Reading the interface of a minibinder against a histidine phosphatase family protein

The starting design is a 64-residue minibinder that lays two helices and a leading loop against its target, a histidine phosphatase family protein from an Anaerolineales bacterium. All structures and binding outcomes described here are computed predictions, not measurements.

Target sequence: MTQTVFLVRHGAPDKKGFTGRYDLPPGPPLSDEGREHAEATGQFLGAQGVTRLYHSPMARALQTSALIASELGLPSRQADEIIEQPRGELRDNLLQRVESFWEKRVLEQPDETVAAVSHGAPIEYFLQKLTGSDTDADGRKFLSGTPLGGVWRLERLEDASWHVTLAFDPSGIIQVA

Starting binder sequence: QRRARRLTLEQKMEMIRQEIEVFRRARERRQERRRRGEGESEEEDAQQDLRYLIVLLDLIEMLL

Structure prediction before any mutation:
């Protein structure tokens, strides 16, 4: 009846010396700080009953998910639909592909507890669309940003709506407030 | 350590194979664009190959 999903932003990227475009694959890798984010986020997710783990094709998302996978003992799989928004992609096209992921990997798999590692824009625009709101259940604006390594918890309610909160921030700042 | 909390070697290898396939698909798309005259320079293609190779090597180090 209830279903829980976790949407995770990748850890901090290492942009030093990276010469490619940040918005196109592979993009920059995780920094050392980003690896710490991913390990902490994996430890948080380890208590949440995750049964499927997906990641964006971008290097920083793959590496975040690999560290989470090691913590969970659960392999990750690539999902092309949740890749970063490249320059020039229309919001409607972005939403269409993220909704395709949601339909296939979440709605059609109601017994799974899904965690998906993606990026700010795909996550935040999708959460606005899914809830019909600019804010989560605690009044936090989605477009104020997702912390690096941060975890949104989505719970399906009986009326088929979704209750959304920011459940984890590996920096610890939001947890203290 | 409980087995359910650790990736098996088979699972690690499957994640690595998945990334190899990502690399292959990315190269094929670039080669197809080049055949159409829409591609980047050979130097840019080589840089993209290097970026993906580094990603693969980092993944191997993280898992193994």
């Amino acid at each position: 009846m209830t279903q829980t999903v976790f949407l995770v932003r990748h850890g901090a990227p290492d942009k030093k010396g990276f010469t490619g475009r940040y918005d196109l694959p592979p993009g920059p890798p995780l920094s050392d700080e980003g690896r710490e984010h991913a390990e902490a986020t994996g430890q948080f997710l380890g208590a949440q009953g995750v049964t499927r783990l997906y990641h964006s094709p971008m290097a920083r998302a793959l590496q975040t998910s690999a560290l989470i996978a090691s913590e969970l003992g659960l392999p990750s799989r690539q999902a092309d639909e949740i890749i970063e928004q490249p320059r020039g992609e229309l919001r409607d096209n972005l939403l269409q592909r993220v909704e395709s992921f949601w339909e296939k990997r979440v709605l059609e798999q109601p017994d799974e507890t899904v965690a998906a590692v993606s990026h700010g824009a795909p996550i935040e625009y999708f959460l606005q669309k899914l809830t019909g709101s600019d804010t989560d259940a605690d009044g936090r604006k989605f477009l104020s940003g997702t912390p690096l390594g941060g975890v949104w918890r989505l719970e399906r309610l009986e009326d088929a709506s979704w209750h959304v909160t920011l459940a984890f921030d590996p920096s610890g700042i939001i947890q203290v407030a | 350590q409980r087995r359910a909390r650790r990736l098996t070697l088979e699972q690690k290898m499957e994640m690595i194979r998945q990334e190899i396939e990502v690399f292959r698909r990315a190269r094929e798309r670039r080669q197809e664009r080049r055949r159409r005259g829409e591609g980047e320079s050979e130097e840019e293609d080589a840089q993209q190959d290097l970026r993906y190779l580094i990603v693969l090597l980092d993944l191997i180090e993280m898992l193994l």

In the binder's loop, Leu7 nestles among target Ala69, Ser70, Gly73, Leu74 and Pro75. Along the first helix, Gln11 and Met15 also meet target Pro75, Gln18 hydrogen bonds to target His55 and the backbone of Gln78, and Glu19 rests on target Leu62. Along the second helix, Gln48, Arg51, Tyr52 and Val55 gather around the target loop carrying Pro25 and Pro26, while Leu59 and Met62 reach target Leu62 and Gln63. Every edit names a binder residue, and each design is built from, and compared with, the best design so far.

What does Tyr52Thr do, given that the tyrosine lies against target Pro25 and Pro26? It is predicted to be severely damaging, and the binder no longer finds a reliable pose. Proline rings make good partners for a broad aromatic face, and threonine is probably too short and polar to cover them. Tyr52 stays.

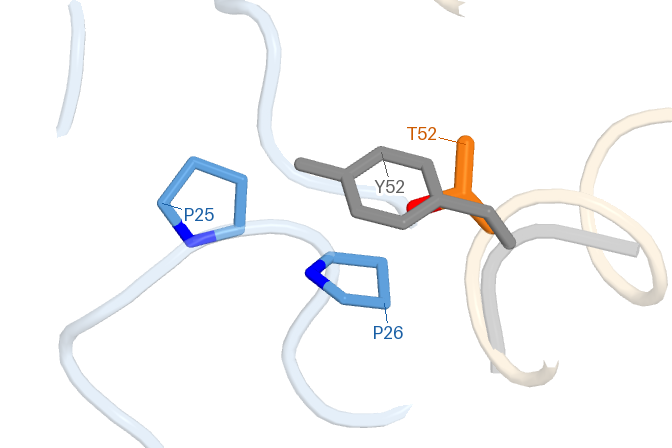
Tyr52Thr beside target Pro25 and Pro26, with the old side chain in gray, the new one in orange and target residues in blue. Throughout, dashed lines are the polar contacts of just the one model drawn; the description keeps to bonds found in a majority of the models.

How does Ala26His fare, at a first-helix position with no lasting target contact? The edit is predicted to be damaging and is dropped. The histidine only grazes target Pro25, too slight a contact to explain the loss clearly.

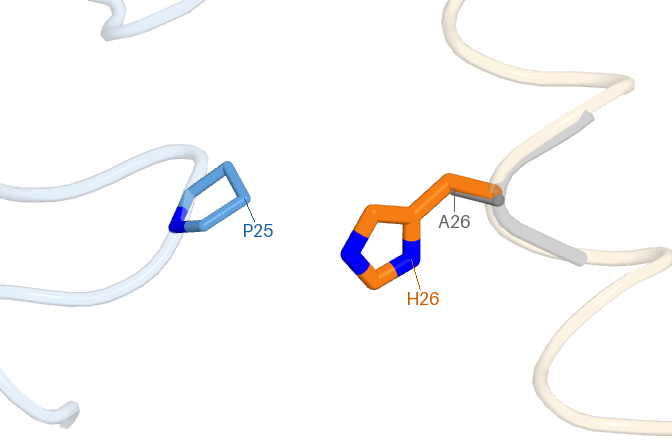
Ala26His near target Pro25.

What follows from Val55Thr, where the valine sits against target Pro26 and Ala59? The prediction is that it is badly damaging, leaving no dependable pose. Threonine has nearly the shape of valine but trades a methyl for a hydroxyl. The likely cost is a polar group pressed against a nonpolar patch with no partner to bond to. Val55 is retained.

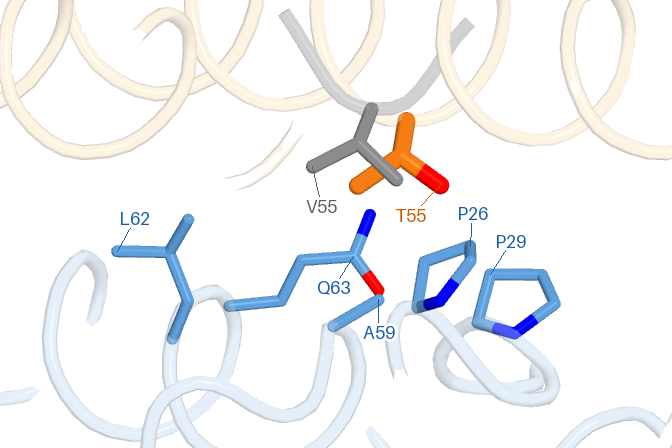
Val55Thr with target Pro26, Pro29, Ala59, Leu62 and Gln63.

What about Arg6Lys + Gln18Arg + Glu19Thr + Arg25Ala? Arg6 brushes target Gly73 and Arg25 brushes target Gln78. Gln18 bonds to target His55 and the Gln78 backbone and leans on Arg77, while Glu19 rests on target Leu62. Together the edits are predicted to be severely damaging, with no settled pose, and none is kept. An arginine at 18 could disturb the hydrogen bonds and bring positive charge near target Arg77, but the blame cannot be assigned to one edit.

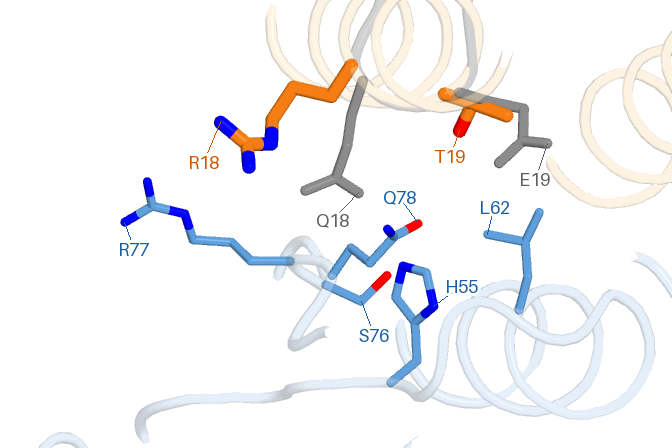
Gln18Arg and Glu19Thr, overlaid on the earlier design's pose, near target His55, Leu62, Arg77 and Gln78.

How does the binder respond to Gln1Ser + Val22Asn + Arg51Gln + Tyr52Met? Gln1 has no stable contact, and Val22 skims target Gln78. Arg51 lies on target Phe18 and Pro26 and bonds to Thr19, and Tyr52 covers target Pro25 and Pro26. The set is predicted to be advantageous, and it becomes the best design so far.

Ser1 remains free, while Asn22 packs against target Gln78 and hydrogen bonds to it. Gln51 keeps target Phe18 and Pro26 but loses the Thr19 bond, and Met52 holds Pro26. Elsewhere, Glu19 gains a hydrogen bond to target His55, and Met15 leaves target Ala66. The new polar pairings may outweigh the losses, and methionine seems to offer the nonpolar reach that threonine lacks, though no edit can be credited alone.

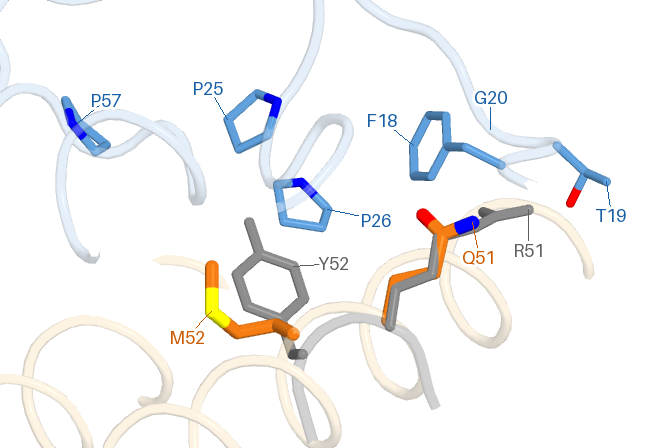
Arg51Gln and Tyr52Met with target Phe18, Thr19, Pro25 and Pro26.

What comes of Arg3His + Arg6Tyr + Glu19Leu + Asp58Glu? Arg3 bonds to the backbone of target Ser70 and lies against Glu71, and Glu19 engages target His55 and Leu62. Arg6 and Asp58 lightly touch target Gly73 and Gln63, respectively. This combination is predicted to be highly damaging and is set aside, as no convincing pose emerges. Leucine cannot hydrogen bond to target His55, and histidine lacks the reach of Arg3, so either loss might contribute.

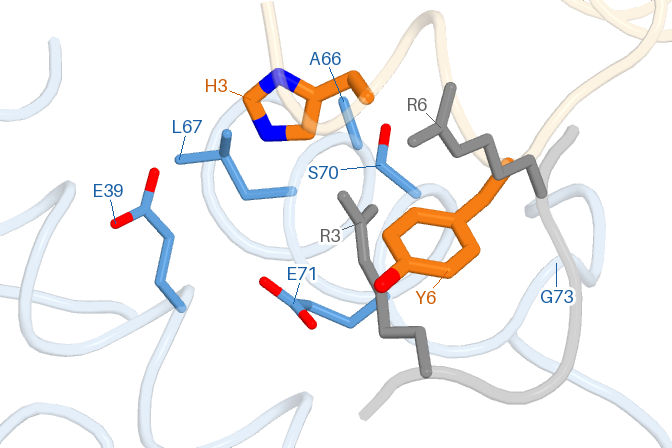
Arg3His and Arg6Tyr, overlaid on the earlier design's pose, near target Ser70, Glu71 and Gly73.

What is the effect of Gln48Thr, now that the glutamine only skims target Leu24, Pro25 and Pro26? It is predicted to be advantageous and is carried forward into the best design so far. The threonine still lightly touches both prolines and adds no new bond, so the contacts do not explain the gain. Perhaps a compact side chain fits this edge more easily than a long, flexible one.

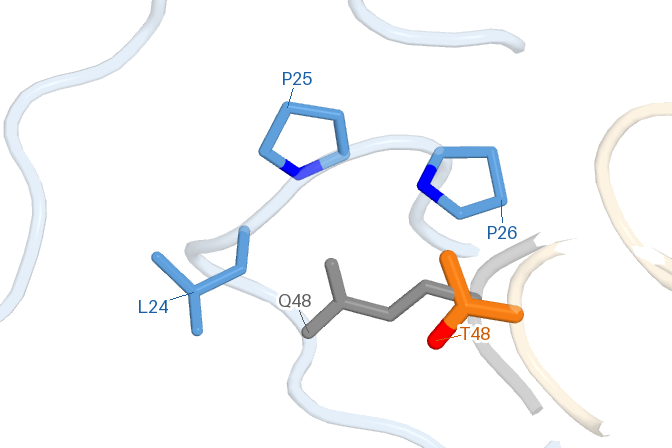
Gln48Thr beside target Leu24, Pro25 and Pro26.

Where does Arg6Lys + Gln51Glu + Leu59Phe + Met62Glu lead? Gln51 rests on target Pro26 and Met62 on target Gln63, while Arg6 grazes target Gly73 and Leu59 grazes target Leu62 and Ala66. The result is predicted to be severely damaging, without a reliable pose, and the edits are discarded. Placing charges at uncharged contact positions may be costly, and phenylalanine may crowd the target helix, but these effects are not separated.

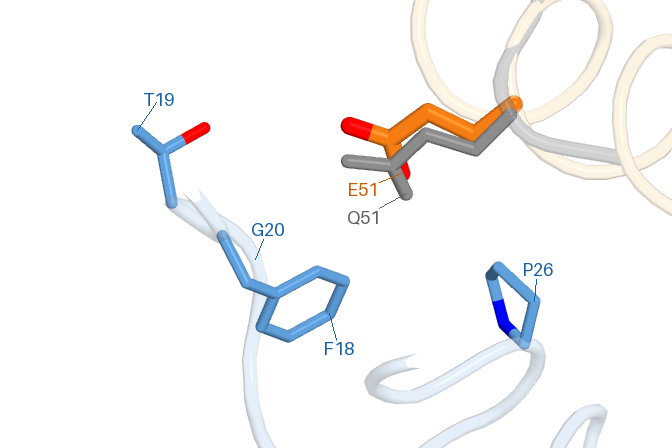
Gln51Glu with target Phe18, Thr19, Gly20 and Pro26.

What happens with Ala4Glu + Leu7Ile + Met15Phe + Glu19Gly? Ala4 brushes target Glu71, Leu7 fills its niche between target Ala69 and Pro75, Met15 lies on both those residues, and Glu19 meets target His55 and Leu62. The design is predicted to be damaging, and is not adopted.

The binder shifts. Glu4 has no lasting contact, Ile7 loses target Leu74 and Pro75, and Gly19 cannot bond to target His55. Phe15 spreads over target His55, Leu62, Ser65, Ala66, Ala69 and Ser76, and Asn22 gains a bond to the target Pro57 backbone, but Gln11 leaves target Pro75 and Gln51 leaves target Pro26. The new packing apparently fails to repay what is lost.

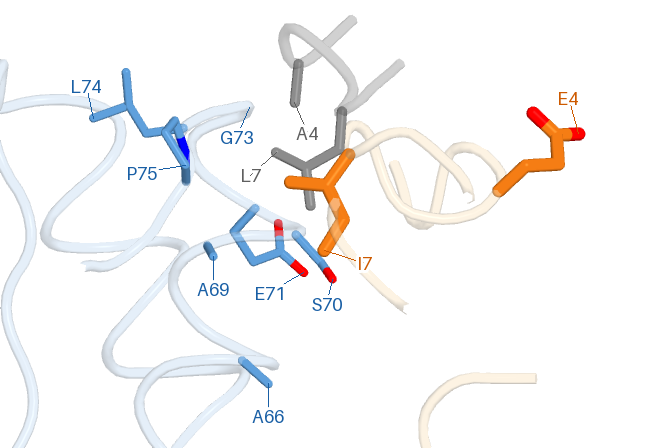
Leu7Ile and Ala4Glu with target Ala69, Ser70, Glu71, Gly73, Leu74 and Pro75.

How does Met15Ile + Glu19Arg + Asp58Lys + Met62Leu turn out? Met15 contacts target Ala69 and Pro75, and Glu19 target His55 and Leu62. Asp58 skims target Gln63, on which Met62 rests. These edits are predicted to be strongly damaging, yield no stable pose and are left behind. Reversing the charge at 19 and 58 is one possible cause, and replacing flexible methionines with branched side chains is another.

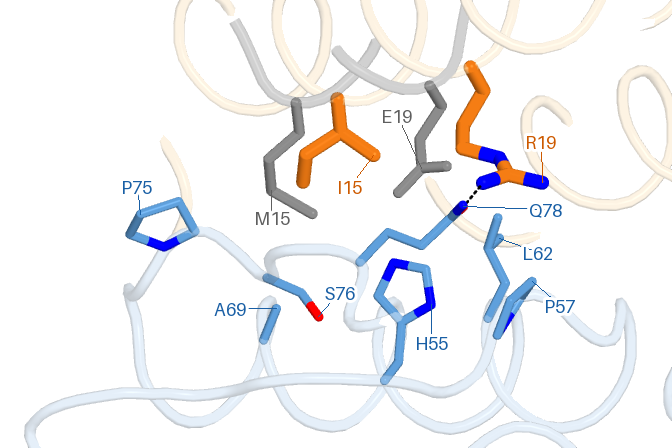
Glu19Arg and Met15Ile with target His55, Leu62, Ala69 and Pro75.

What should we expect from Arg5Pro + Glu19Lys + Gln51Ser + Val55Leu? Arg5 lies against target Gly73, Glu19 against target His55 and Leu62, Gln51 against target Pro26, and Val55 against target Ala59. The group is predicted to be very damaging, with no trustworthy pose, so it is dropped. Lysine cannot accept a hydrogen bond as glutamate can, serine has less reach, leucine needs more room and proline constrains the loop. Any of these could matter.

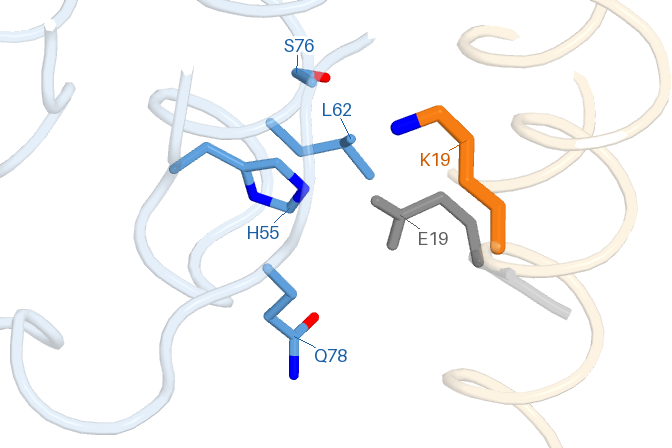
Glu19Lys, overlaid on the earlier design's pose, near target His55, Leu62, Ser76 and Gln78.

And Arg6Gln + Leu7Val + Gln11Val + Glu19Phe? Arg6 brushes target Gly73, Leu7 and Gln11 share target Pro75, with Leu7 extending to Ala69, and Glu19 bonds to target His55. Here the edits are predicted to be severely damaging and are rejected, the binder finding no definite pose. The shorter valines may fall short of target Pro75, while phenylalanine offers no equivalent of the glutamate's hydrogen bond.

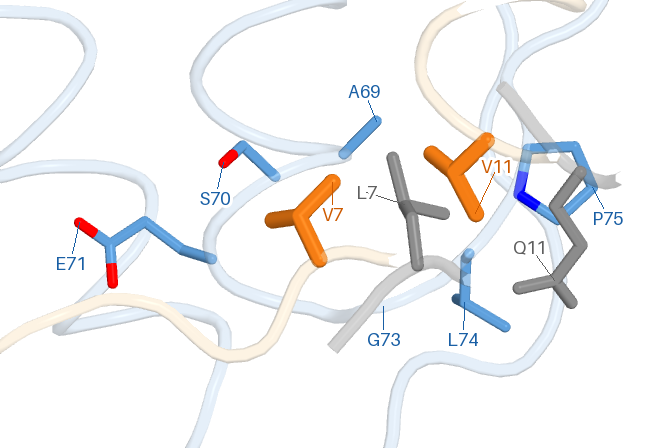
Leu7Val and Gln11Val with target Ala69, Ser70, Gly73, Leu74 and Pro75.

What does Arg6Lys do alone, with the arginine just grazing target Gly73? It is predicted to be tolerated, with essentially no change, and the best design so far keeps Arg6. Lysine preserves both the charge and the glancing contact. This suggests that the earlier losses involving Arg6Lys come from its companion edits.

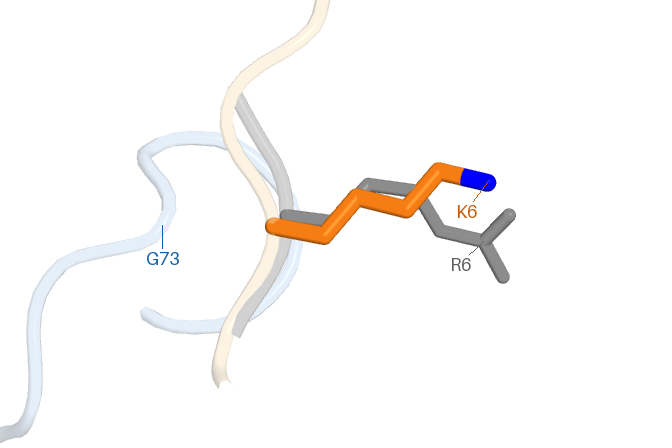
Arg6Lys beside target Gly73.

How does Ala26His behave in the current background, where the alanine still has no lasting contact? It is predicted to be severely damaging, so Ala26 remains. The histidine now packs against target Pro25, yet the extra contact brings no benefit. A bulky, polar ring may sit awkwardly beside this loop, which would fit both tests, though the contacts do not establish it.

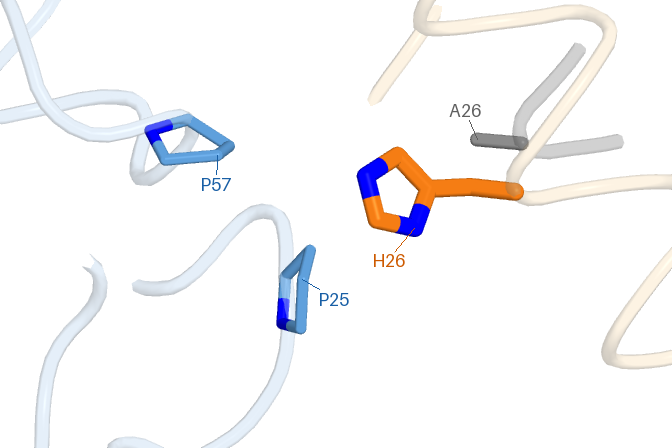
Ala26His with target Pro25 and Pro57.

What results from Met15Ala + Glu19Arg + Met52Glu + Leu59Arg? Met15 covers target Ala69 and Pro75, Glu19 meets target His55 and Leu62, Met52 rests on target Pro26, and Leu59 skims target Leu62 and Ala66. The changes are predicted to be heavily damaging, give no reliable pose and are not kept. They probably remove too much nonpolar surface, while putting charges against proline and leucine.

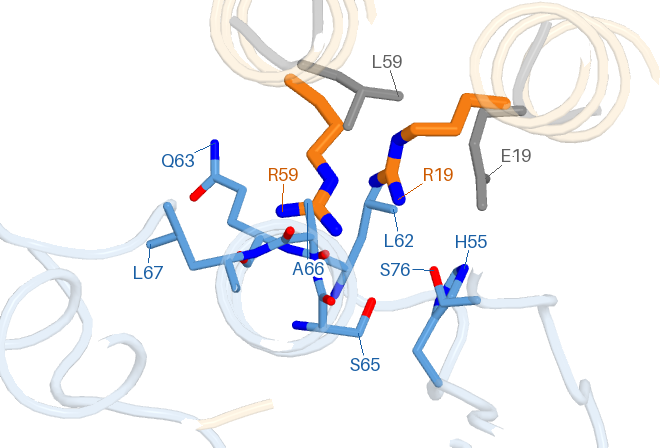
Leu59Arg and Glu19Arg, overlaid on the earlier design's pose, near target His55, Leu62, Gln63 and Ala66.

What about Arg33Ala, at a first-helix position that makes no steady contact? It is predicted to be tolerated, leaving the design about level, and is not carried forward. The alanine does not engage the target either, and it suits a helix, so there is probably little to gain or lose.

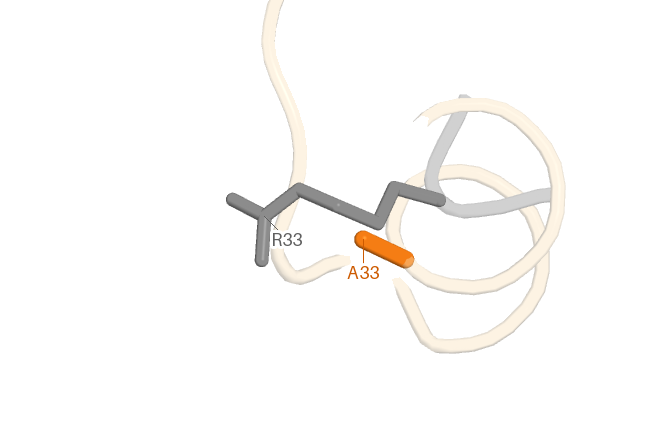
Arg33Ala, with no target residue close enough to be drawn.

How does Leu7Phe + Gln11Ser + Glu19Ser + Met52Phe fare? Leu7 occupies its niche beside target Pro75, which Gln11 also touches. Glu19 bonds to target His55, and Met52 lies on target Pro26. The combination is predicted to be severely damaging and is dropped.

Phe7 keeps the leucine's contacts and adds a backbone hydrogen bond with target Gly73, Ser11 still meets target Pro75, and Phe52 covers target Pro25 and Pro26. However, Ser19 loses target His55 and only grazes Leu62, and the pose shifts, bringing binder Arg5 close to target Arg52. The lost bond and the charge repulsion may outweigh the added packing.

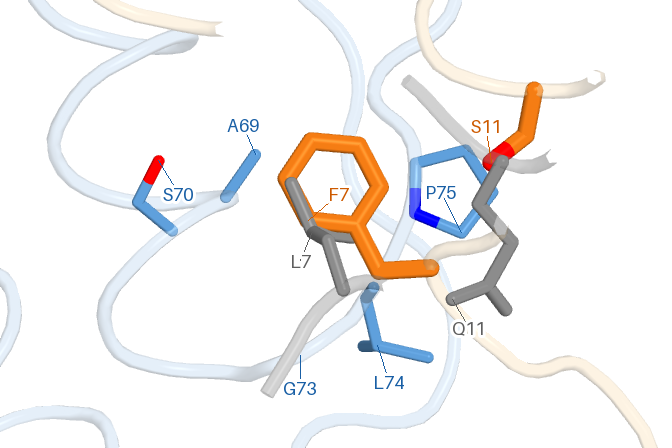
Leu7Phe and Gln11Ser with target Ala69, Ser70, Gly73, Leu74 and Pro75.

What follows from Arg5Asn + Arg6Ser + Glu19Thr + Met62Val? Arg5 rests on target Gly73, which Arg6 brushes, Glu19 engages target His55 and Leu62, and Met62 lies on target Gln63. This set is predicted to be badly damaging and is not adopted.

Asn5 loses steady contact, Ser6 skims target Leu72 and Gly73, and Thr19 keeps target Leu62 without the His55 bond. Val62 meets target Ala66 and Leu67 as the binder shifts. Asp58 gains a salt bridge to target Arg35, but Leu7 leaves target Ser70 and Gln51 leaves target Pro26. The new contacts seem a poor exchange for the earlier arrangement.

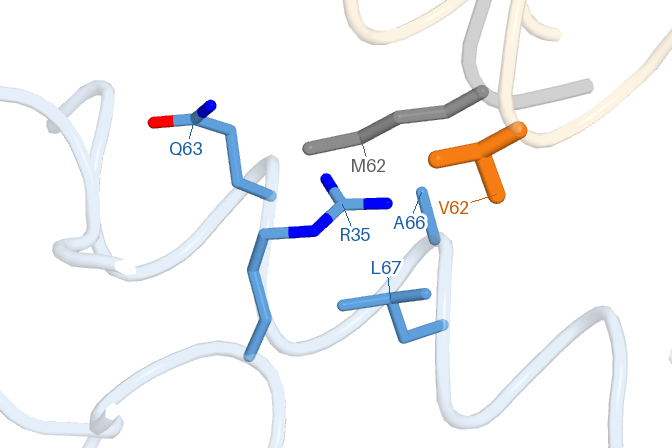
Met62Val with target Arg35, Gln63, Ala66 and Leu67.

The best design overall carries Gln1Ser + Val22Asn + Gln48Thr + Arg51Gln + Tyr52Met. It is predicted to be far better than the start, and its interface is modelled with confidence.

Final binder sequence: SRRARRLTLEQKMEMIRQEIENFRRARERRQERRRRGEGESEEEDAQTDLQMLIVLLDLIEMLL

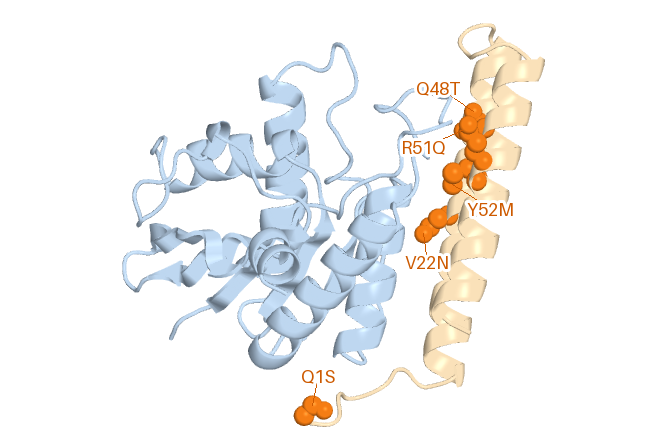
The final complex, with the target in pale blue, the binder in pale orange and the side chains that differ from the start as orange spheres.

The predictions favor a binder that covers the target's exposed prolines and pairs with the polar residues between them. Around target Ala69 to Pro75, they favor leucine at binder position 7, supported by Arg5, Gln11 and Met15. In the middle, they favor Glu19 bonding to target His55 over Leu62, and Asn22 bonding to target Gln78. Every design that replaces Glu19 does worse, although each also carries other edits. Around target Pro26 and Ala59, they favor glutamine at 51, a long nonpolar side chain such as methionine at 52 and valine at 55, with compact threonine at the edge at 48. Met62 completes the interface on target Gln63.

The predictions argue most directly against threonine at 52 or 55 and histidine at 26. Less certainly, they argue against new charges on the nonpolar contacts, and against edits that gain packing while shifting the binder and giving up the bond to target His55.